Refining a minibinder against a BLUF domain protein

The target is a BLUF domain-containing protein from the Bacteroidota/Chlorobiota group.

Target sequence: MLYALLYRSVATHPVGELSLRALTVRAAQRNKELGVTGVLLHGVHEHLPEIPGAFLQWIEGPEEAVRKLFESISDDPRHQNVETIAEGPLAKLAGTNQRLFPDWDMEAGTIGELPATLAGFLTYVRRQKRGGGWALAA

The binder is a helical miniprotein of 86 residues, starting as: DALERYRRRARALLRRLERRGASRREIRVARQWAERFEKALERGEREGRIEEYARRILKAIEELKSLQSRDREYKALLSELARIIS

Computed backbone of the complex, before any changes:
Amino acid sequence: MLYALLYRSVATHPVGELSLRALTVRAAQRNKELGVTGVLLHGVHEHLPEIPGAFLQWIEGPEEAVRKLFESISDDPRHQNVETIAEGPLAKLAGTNQRLFPDWDMEAGTIGELPATLAGFLTYVRRQKRGGGWALAA
Amino acid sequence: DALERYRRRARALLRRLERRGASRREIRVARQWAERFEKALERGEREGRIEEYARRILKAIEELKSLQSRDREYKALLSELARIIS
């Protein structure tokens, strides 16, 4: 049974593109080892590089792994004000027992593009699948 | 000008926090945010768009307050900063 968790937070410092990529590499390796897939969205204030942005992350996988990973995430000094938007069995949150993401990765954008709710996040996922066009069979 | 007014108000805010015995953490955080907003206003002044940048900062403060819904101290501090930018 797959578990999932969606949270938001505020970056402690402004995060540049190179720093974001380095964070992606380290996080992707750790999440792969845990059997966790998902996405980390980072939104910045356009034209305000001095102002820290925000994070929104979906993680999915075995319940123990997701819960343990979130404890580590909650203690991470690179963000603050971590707030869970939704968590529970994947089927209850997303209407499917199938992972929403084939791996774990990071996307960047503006803070206004970040979904604010579970429903908004799920709409974002559907849009990405239409626009991105994964070549792999379902 | 607007930038110098902001600098004066930010210094006054920091002095008020010290007088009322705010924690070292609260003062450090206030200084960090004040400096971040000052840099954004400086860029706004250089671009001849300081009022537009002030509006952007006020919007960013509201977004940050929403994301920090459970941290009343941070929200109160951001509200103080919004007042001095206005």
């Amino acid at each position: 049974m797959l578990y999932a968790l969606l949270y938001r937070s505020v970056a402690t410092h402004p995060v540049g593109e190179l720093s974001l990529r380095a964070l992606t590499v380290r996080a992707a390796q750790r999440n792969k080892e845990l059997g966790v897939t998902g996405v980390l969205l980072h939104g910045v204030h356009e034209h305000l590089p001095e102002i820290p942005g925000a994070f929104l992350q979906w993680i999915e996988g075995p319940e123990e792994a997701v819960r343990k990973l979130f404890e580590s995430i909650s203690d991470d000094p690179r963000h603050q004000n971590v707030e869970t938007i939704a968590e529970g069995p994947l089927a209850k949150l997303a209407g499917t027992n199938q992972r929403l993401f084939p791996d774990w990765d990071m996307e960047a954008g503006t803070i206004g593009e970040l979904p604010a709710t579970l429903a908004g996040f799920l709409t974002y996922v559907r849009r990405q699948k239409r626009g991105g066009g994964w070549a792999l069979a379902a | 000008d607007a930038l110098e007014r902001y600098r004066r108000r930010a210094r006054a805010l920091l002095r008020r926090l010290e007088r009322r015995g705010a924690s070292r953490r609260e003062i450090r955080v206030a200084r960090q945010w004040a400096e971040r907003f000052e840099k954004a206003l400086e860029r706004g002044e250089r671009e001849g768009r300081i009022e537009e940048y002030a509006r952007r900062i006020l919007k960013a403060i509201e977004e940050l307050k929403s994301l920090q819904s459970r941290d009343r101290e941070y929200k109160a501090l951001l509200s103080e900063l919004a007042r001095i930018i206005s």

The site on the target includes strand residues Arg8, Val10 and Glu83, loop stretches at Ala11 to Pro14, His45 to Gly53 and Gln80 to Asn81, and Ile111 on a helix. All structures and binding effects here come from computation rather than measurement. Each step makes one or more swaps in the parent, the best binder so far.

1. Leucine 64 to glutamine: probably a far worse binder. In the parent, this helix 3 leucine rests against target Val10, while the variant has no reliable bound structure. A polar amide may be a poor partner for that nonpolar side chain. Leucine stays.

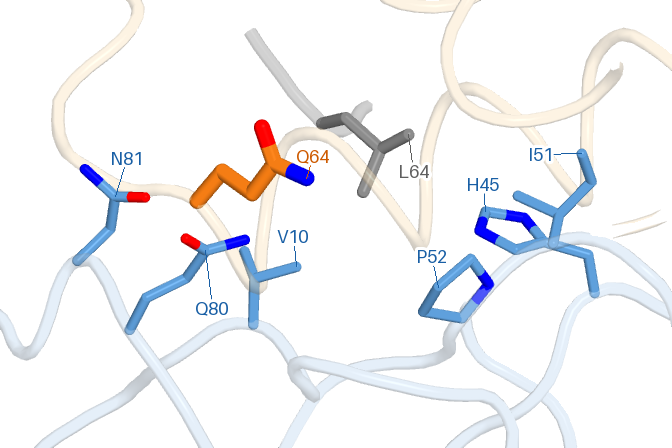
Leucine 64 (gray) to glutamine (orange), overlaid on the parent's pose, with target residues including Val10 and His45 in blue. Only one of the repeated predictions is pictured each time, with dashes for its possible hydrogen bonds; some don't hold up in repeat predictions, and the text doesn't count them.

2. The predicted affinity conferred by tryptophan 33 to tyrosine exceeds that of the parent. On helix 2, tryptophan lies against target Ile51 and Pro52, whereas tyrosine only grazes Val10, Pro52 and Gln80. Binder Arg25 and Gln68 gain hydrogen bonds to target Asn81, and binder Arg36 trades its bond to target Thr12 for contact with Pro14. The benefit may therefore be indirect. Tyrosine is kept.

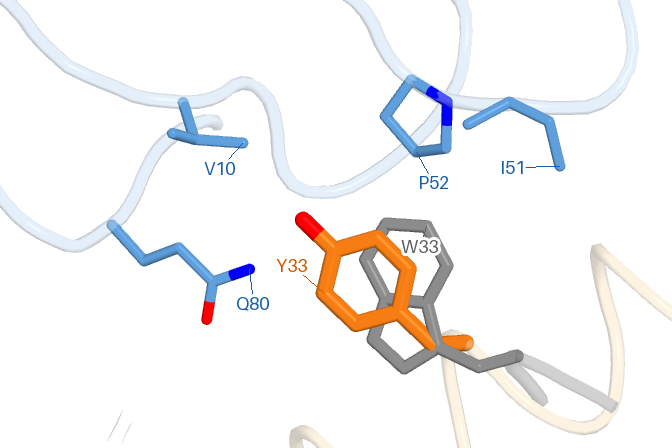
Tryptophan 33 to tyrosine, beside target Val10, Ile51, Pro52 and Gln80.

3. With phenylalanine 37 to alanine, the binder's hold is predicted to tighten. This helix 2 position gives up most of its contact with target Ile51, and binder Arg70 loses a salt bridge to target Glu83. Those losses do not explain the gain, though the ring may be awkward to accommodate. Alanine carries forward.

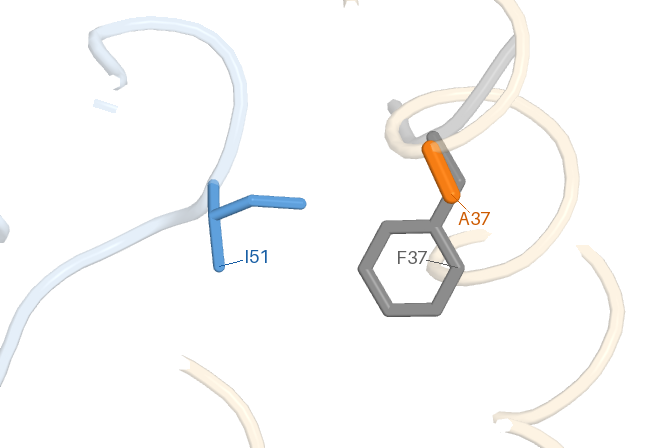
Phenylalanine 37 to alanine, beside target Ile51.

4. Alanine 40 to aspartate, serine 69 to asparagine and arginine 70 to alanine: probably a much weaker binder. In the parent, Ala40 on helix 2 meets target Glu50, and the two loop residues hydrogen-bond to target Glu83. No dependable complex emerges. Aspartate may repel Glu50, but the loop swaps could matter too. The parent stands.

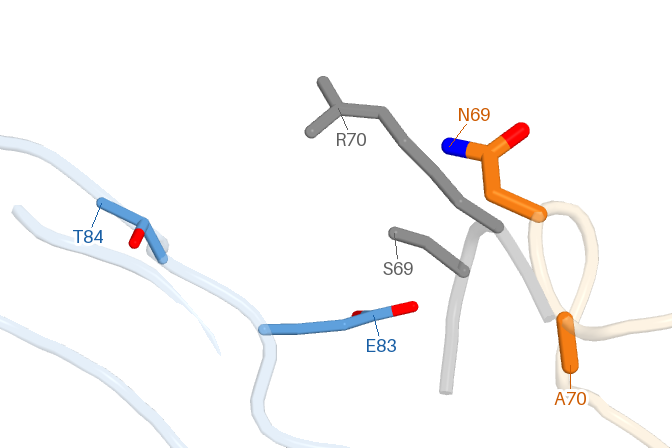
Serine 69 to asparagine and arginine 70 to alanine, overlaid on the parent's pose near target Glu83 and Thr84.

5. The modelled affinity with arginine 43 to tyrosine and leucine 67 to glycine falls far behind the parent's. The swaps remove a helix 2 salt bridge to target Glu50 and a helix 3 side chain touching target Arg8 and Ile111. Glycine also tends to destabilize helices. The variant cannot be placed reliably and is dropped.

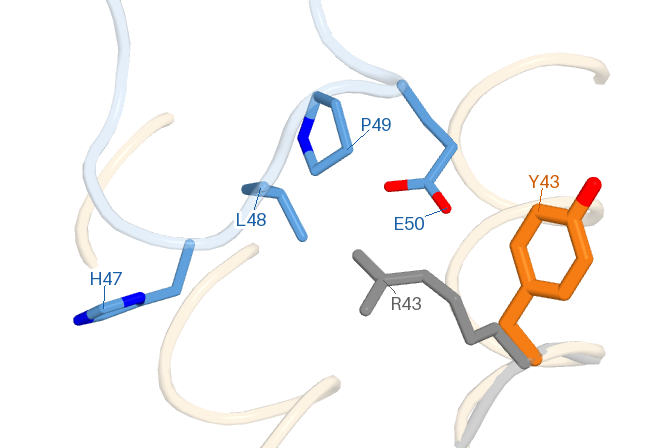
Arginine 43 to tyrosine, overlaid on the parent's pose near target Pro49 and Glu50.

6. Given tyrosine 33 to phenylalanine, alanine 37 to arginine and glutamine 68 to proline, the hold is expected to loosen sharply. The bound arrangement becomes uncertain. Arginine brings bulk and charge near target Ile51, while proline constrains the loop that meets target Asn81. Either could hurt, as could losing tyrosine's hydroxyl. None is kept.

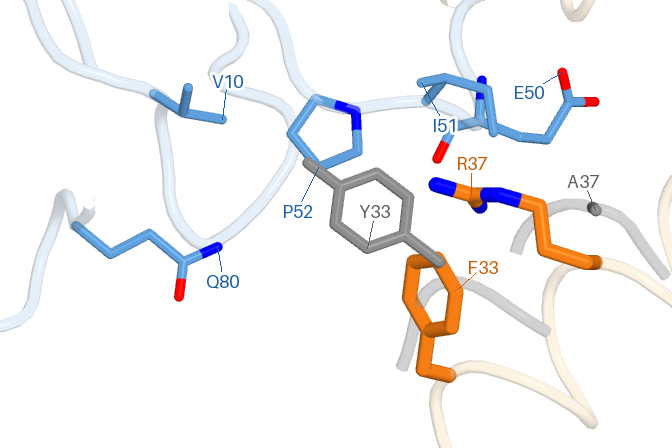
Tyrosine 33 to phenylalanine and alanine 37 to arginine, overlaid on the parent's pose near target Ile51 and Pro52.

7. Arginine 36 to lysine, lysine 39 to arginine and arginine 43 to valine: probably a far poorer binder. All three helix 2 positions face target Glu50 in the parent, whose Arg36 also hydrogen-bonds to target Thr12 and His13. Two swaps preserve charge, but valine cannot make the salt bridge, which may help explain why no convincing complex appears. The parent remains.

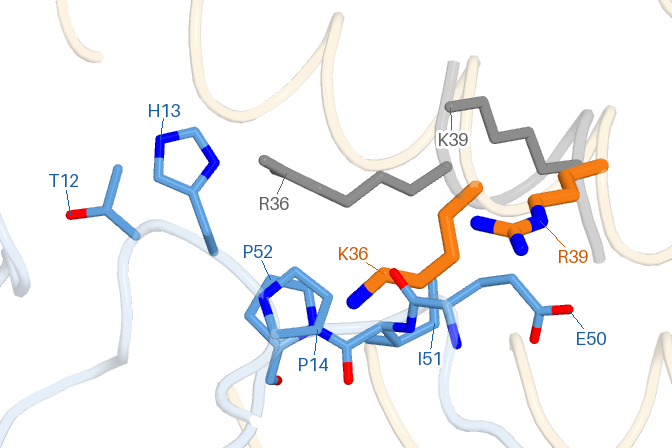
Arginine 36 to lysine and lysine 39 to arginine, overlaid on the parent's pose near target Thr12, His13 and Glu50.

8. The computed affinity conferred by arginine 56 to histidine and leucine 64 to isoleucine trails that of the parent. On helix 3, histidine still touches target His47 and Leu48 but loses the hydrogen bond to the His47 backbone. Isoleucine retains target Val10 and His45. The lost bond or the altered branching may be responsible, and both swaps are dropped.

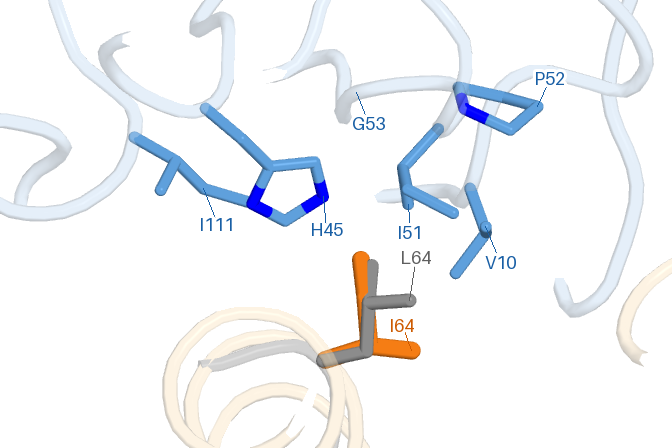
Leucine 64 to isoleucine, near target Val10, His45 and Ile111.

9. Provided tyrosine 33 to tryptophan, arginine 36 to histidine and leucine 67 to phenylalanine are present together, the hold is predicted to tighten. Tryptophan settles against target Ile51, and histidine keeps a hydrogen bond to target His13 while losing the one to Thr12. Phenylalanine exchanges target Ile111 for Ala54 and Leu114, and its backbone bonds to target Arg8. The added nonpolar contact may outweigh the loop's lost hydrogen bonds to target Glu83, but no single swap can be credited. All three carry forward.

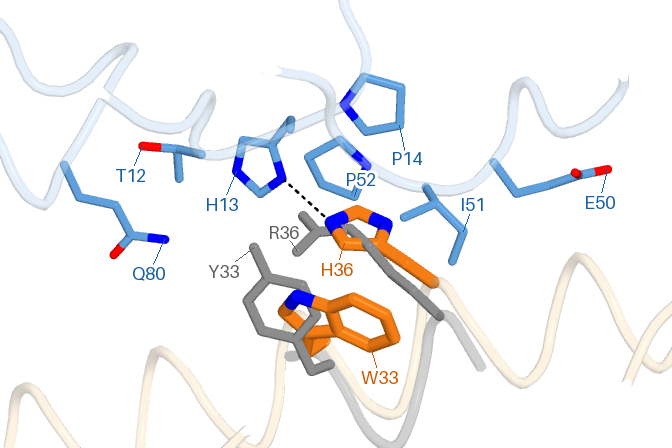
Arginine 36 to histidine and tyrosine 33 to tryptophan, near target His13, Ile51 and Pro52.

10. Alanine 37 to phenylalanine and alanine 60 to phenylalanine: probably a much worse binder. Both rings press on target Ile51, and position 60, on helix 3, adds target Ile111 to its contact with His45. Binder His36, however, loses touch with target His13. Two large rings may crowd the interface despite the extra contact. Both alanines stay.

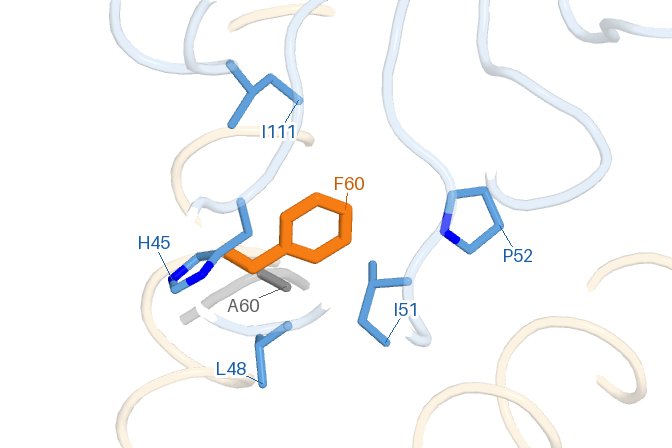
Alanine 60 to phenylalanine, near target His45, Ile51 and Ile111.

11. The predicted affinity with glutamine 32 to leucine, arginine 43 to tyrosine and glutamate 63 to methionine lies far below the parent's. The original residues respectively touch target His13, form a salt bridge with target Glu50 and hydrogen-bond to target His45. Less polar replacements plausibly suit these partners badly. The variant lacks a trustworthy pose and is set aside.

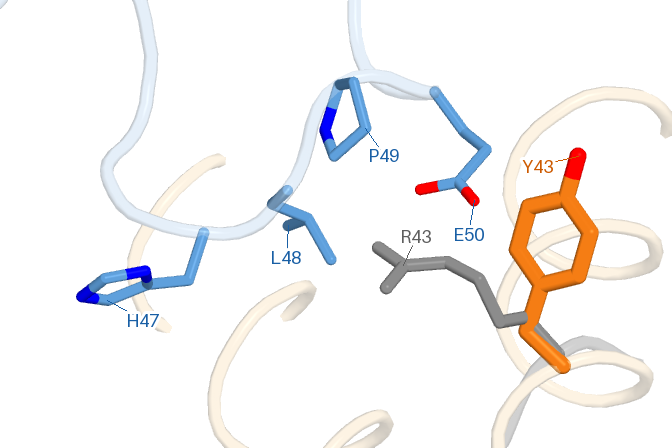
Arginine 43 to tyrosine, overlaid on the parent's pose beside target His47 to Glu50.

12. With arginine 25 to threonine, alanine 60 to leucine and arginine 70 to tryptophan, the hold is expected to weaken greatly. The parent's arginines supply a hydrogen bond to target Asn81 and a salt bridge to target Glu83, while leucine adds bulk beside target His45. With no reliable complex to inspect, the cause remains open. The parent is retained.

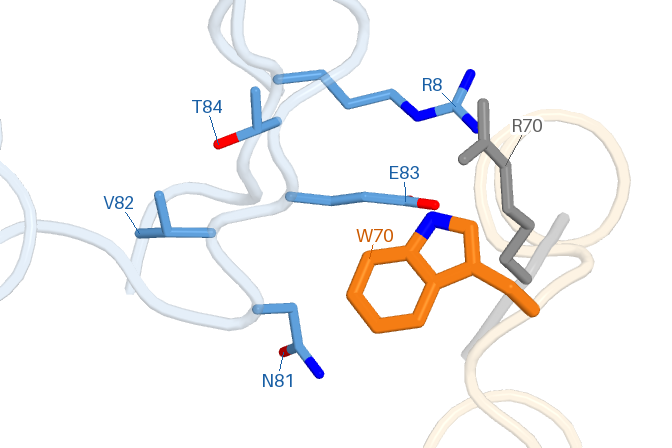
Arginine 70 to tryptophan, overlaid on the parent's pose near target Arg8 and Glu83.

13. Leucine 64 to histidine and phenylalanine 67 to tyrosine: probably a worse binder. Most packing survives, histidine adds hydrogen bonds to target His45 and the Pro52 backbone, and tyrosine adds one to the backbone of target Phe55. Binder His36 loses its bond to target His13. The new bonds may not repay the cost of removing polar groups from water. Neither swap is kept.

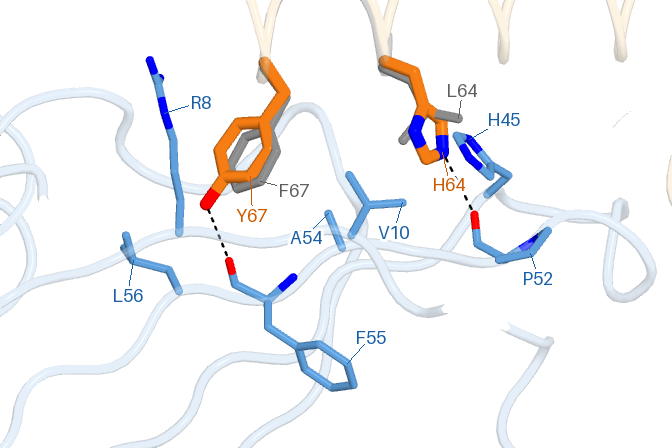
Leucine 64 to histidine and phenylalanine 67 to tyrosine, near target His45, Pro52 and Phe55.

14. The modelled affinity conferred by isoleucine 57 to leucine and leucine 64 to alanine trails the parent's by a wide margin. On helix 3 of the parent, Ile57 meets target Leu48, and Leu64 spans target Val10, His45 and Ile111. Alanine is probably too short to fill that space, though the other swap may contribute. No clear binding mode emerges, and the parent stands.

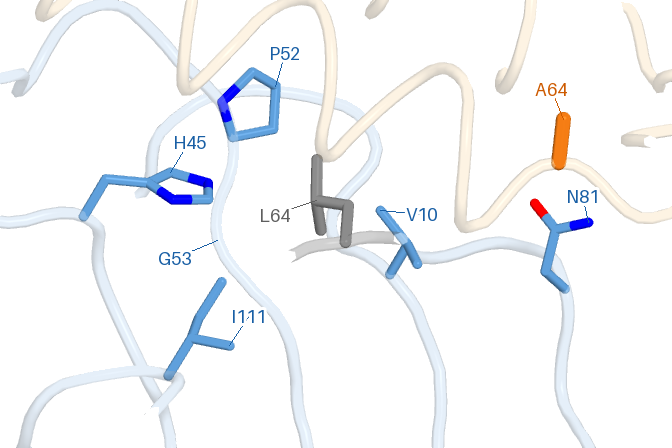
Leucine 64 to alanine, overlaid on the parent's pose near target Val10, His45 and Ile111.

15. Given alanine 37 to isoleucine and tyrosine 74 to phenylalanine, the hold is predicted to strengthen. Isoleucine, like alanine, only brushes target Ile51. On helix 4, phenylalanine keeps target Val10 and Asn81 and adds Gln80. Binder Trp33 shifts from target Ile51 to Val10 and Pro52 and hydrogen-bonds to Gln80. This closer fit may outweigh the lost bond between binder His36 and target His13. Both swaps are kept.

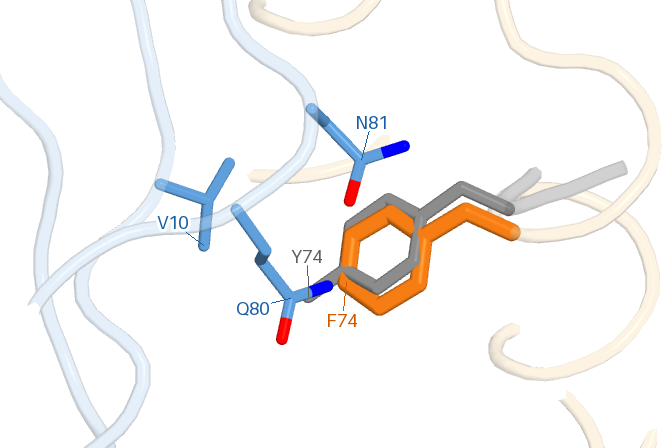
Tyrosine 74 to phenylalanine, beside target Val10, Gln80 and Asn81.

16. Alanine 60 to isoleucine, glutamate 63 to glutamine and phenylalanine 74 to histidine: probably a weaker binder. Isoleucine gains target Leu48 and Ile51, but glutamine loses the hydrogen bond to target His45. Both the new histidine and binder Trp33 let go of target Val10 and Gln80. These losses seem to outweigh the gain, and the parent remains.

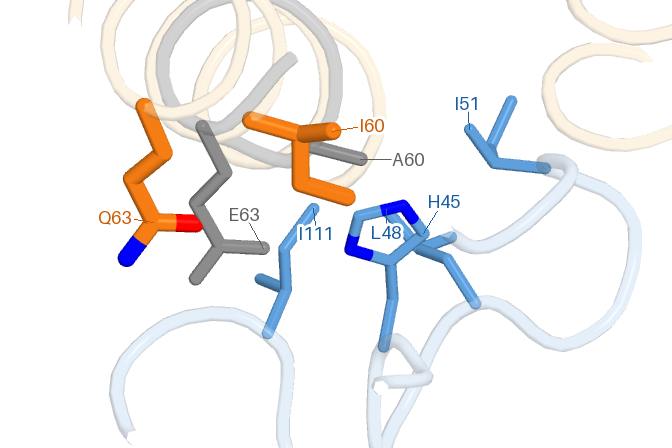
Alanine 60 to isoleucine and glutamate 63 to glutamine, near target His45, Leu48, Ile51 and Ile111.

17. The computed affinity with histidine 36 to phenylalanine, leucine 64 to methionine and serine 69 to proline falls short of the parent's. Phenylalanine gains target Pro14 but cannot hydrogen-bond to the Thr12 backbone. Methionine loses target Ile111, and proline merely touches target Arg8 where serine bonds to it. Any of these losses could contribute, and all three swaps are dropped.

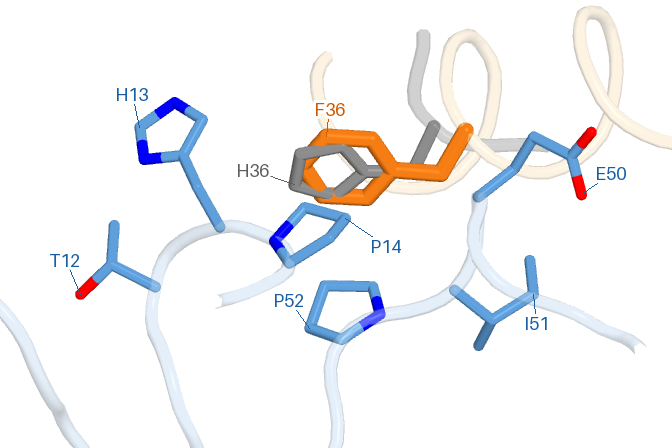
Histidine 36 to phenylalanine, near target Thr12, His13, Pro14 and Pro52.

18. With histidine 36 to isoleucine and glutamate 63 to methionine, the hold is expected to loosen markedly. Isoleucine lies against target Ile51 and Pro52, and methionine against target Ile111, but the hydrogen bonds to target Thr12 and His45 vanish. Binder Trp33 also loses its bond to target Gln80. Nonpolar contact apparently cannot replace these interactions. The parent is kept.

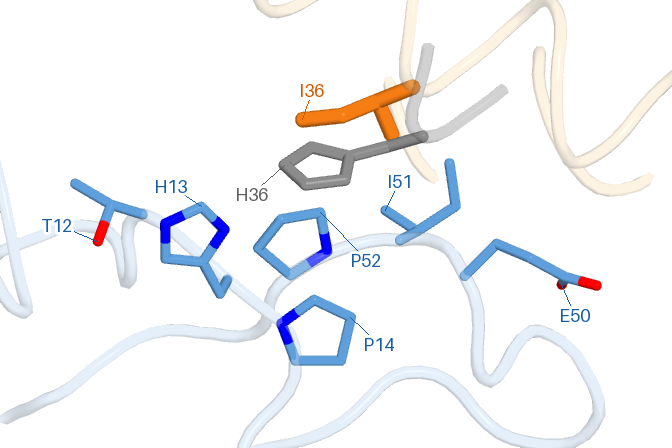
Histidine 36 to isoleucine, near target Thr12, His13, Ile51 and Pro52.

The best design comes from step 15 and is predicted to bind far better than the start. Its net swaps are arginine 36 to histidine, phenylalanine 37 to isoleucine, leucine 67 to phenylalanine and tyrosine 74 to phenylalanine, with position 33 back at tryptophan.

Final sequence: DALERYRRRARALLRRLERRGASRREIRVARQWAEHIEKALERGEREGRIEEYARRILKAIEELKSFQSRDREFKALLSELARIIS

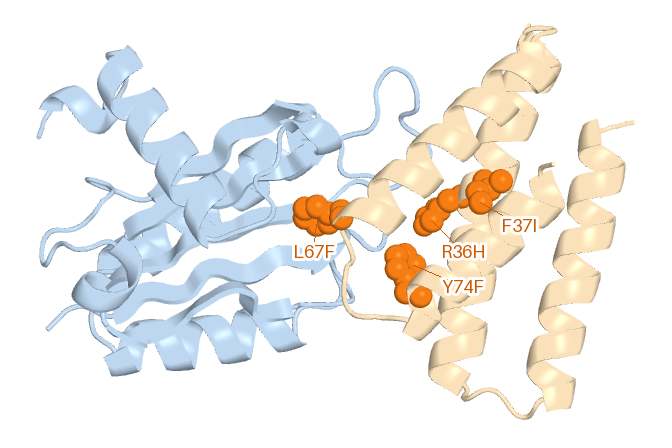
The final complex, with the target pale blue, the binder pale orange and side chains that differ from the start as orange spheres.

Against this target, the predictions favor a nonpolar center. Binder Trp33, Leu64 and Phe74 gather around target Val10, and binder Phe67 covers target Ala54, Ile111 and Leu114. Around that center they favor polar partners: binder His36 for the backbone of target Thr12, binder Arg43 for target Glu50, binder Arg56 for the backbone of target His47, and binder Glu63 for target His45. The binder's loop from Gln68 to Asp71 supplies polar contacts to target Arg8, Asn81 and Glu83.

The predictions disfavor replacing binder Leu64 or Arg43, enlarging Ala60, putting phenylalanine at position 37, and trading the surrounding hydrogen bonds for nonpolar bulk. Most of these preferences are inferred from combined swaps, so they are less certain for any one position than for the combinations tried.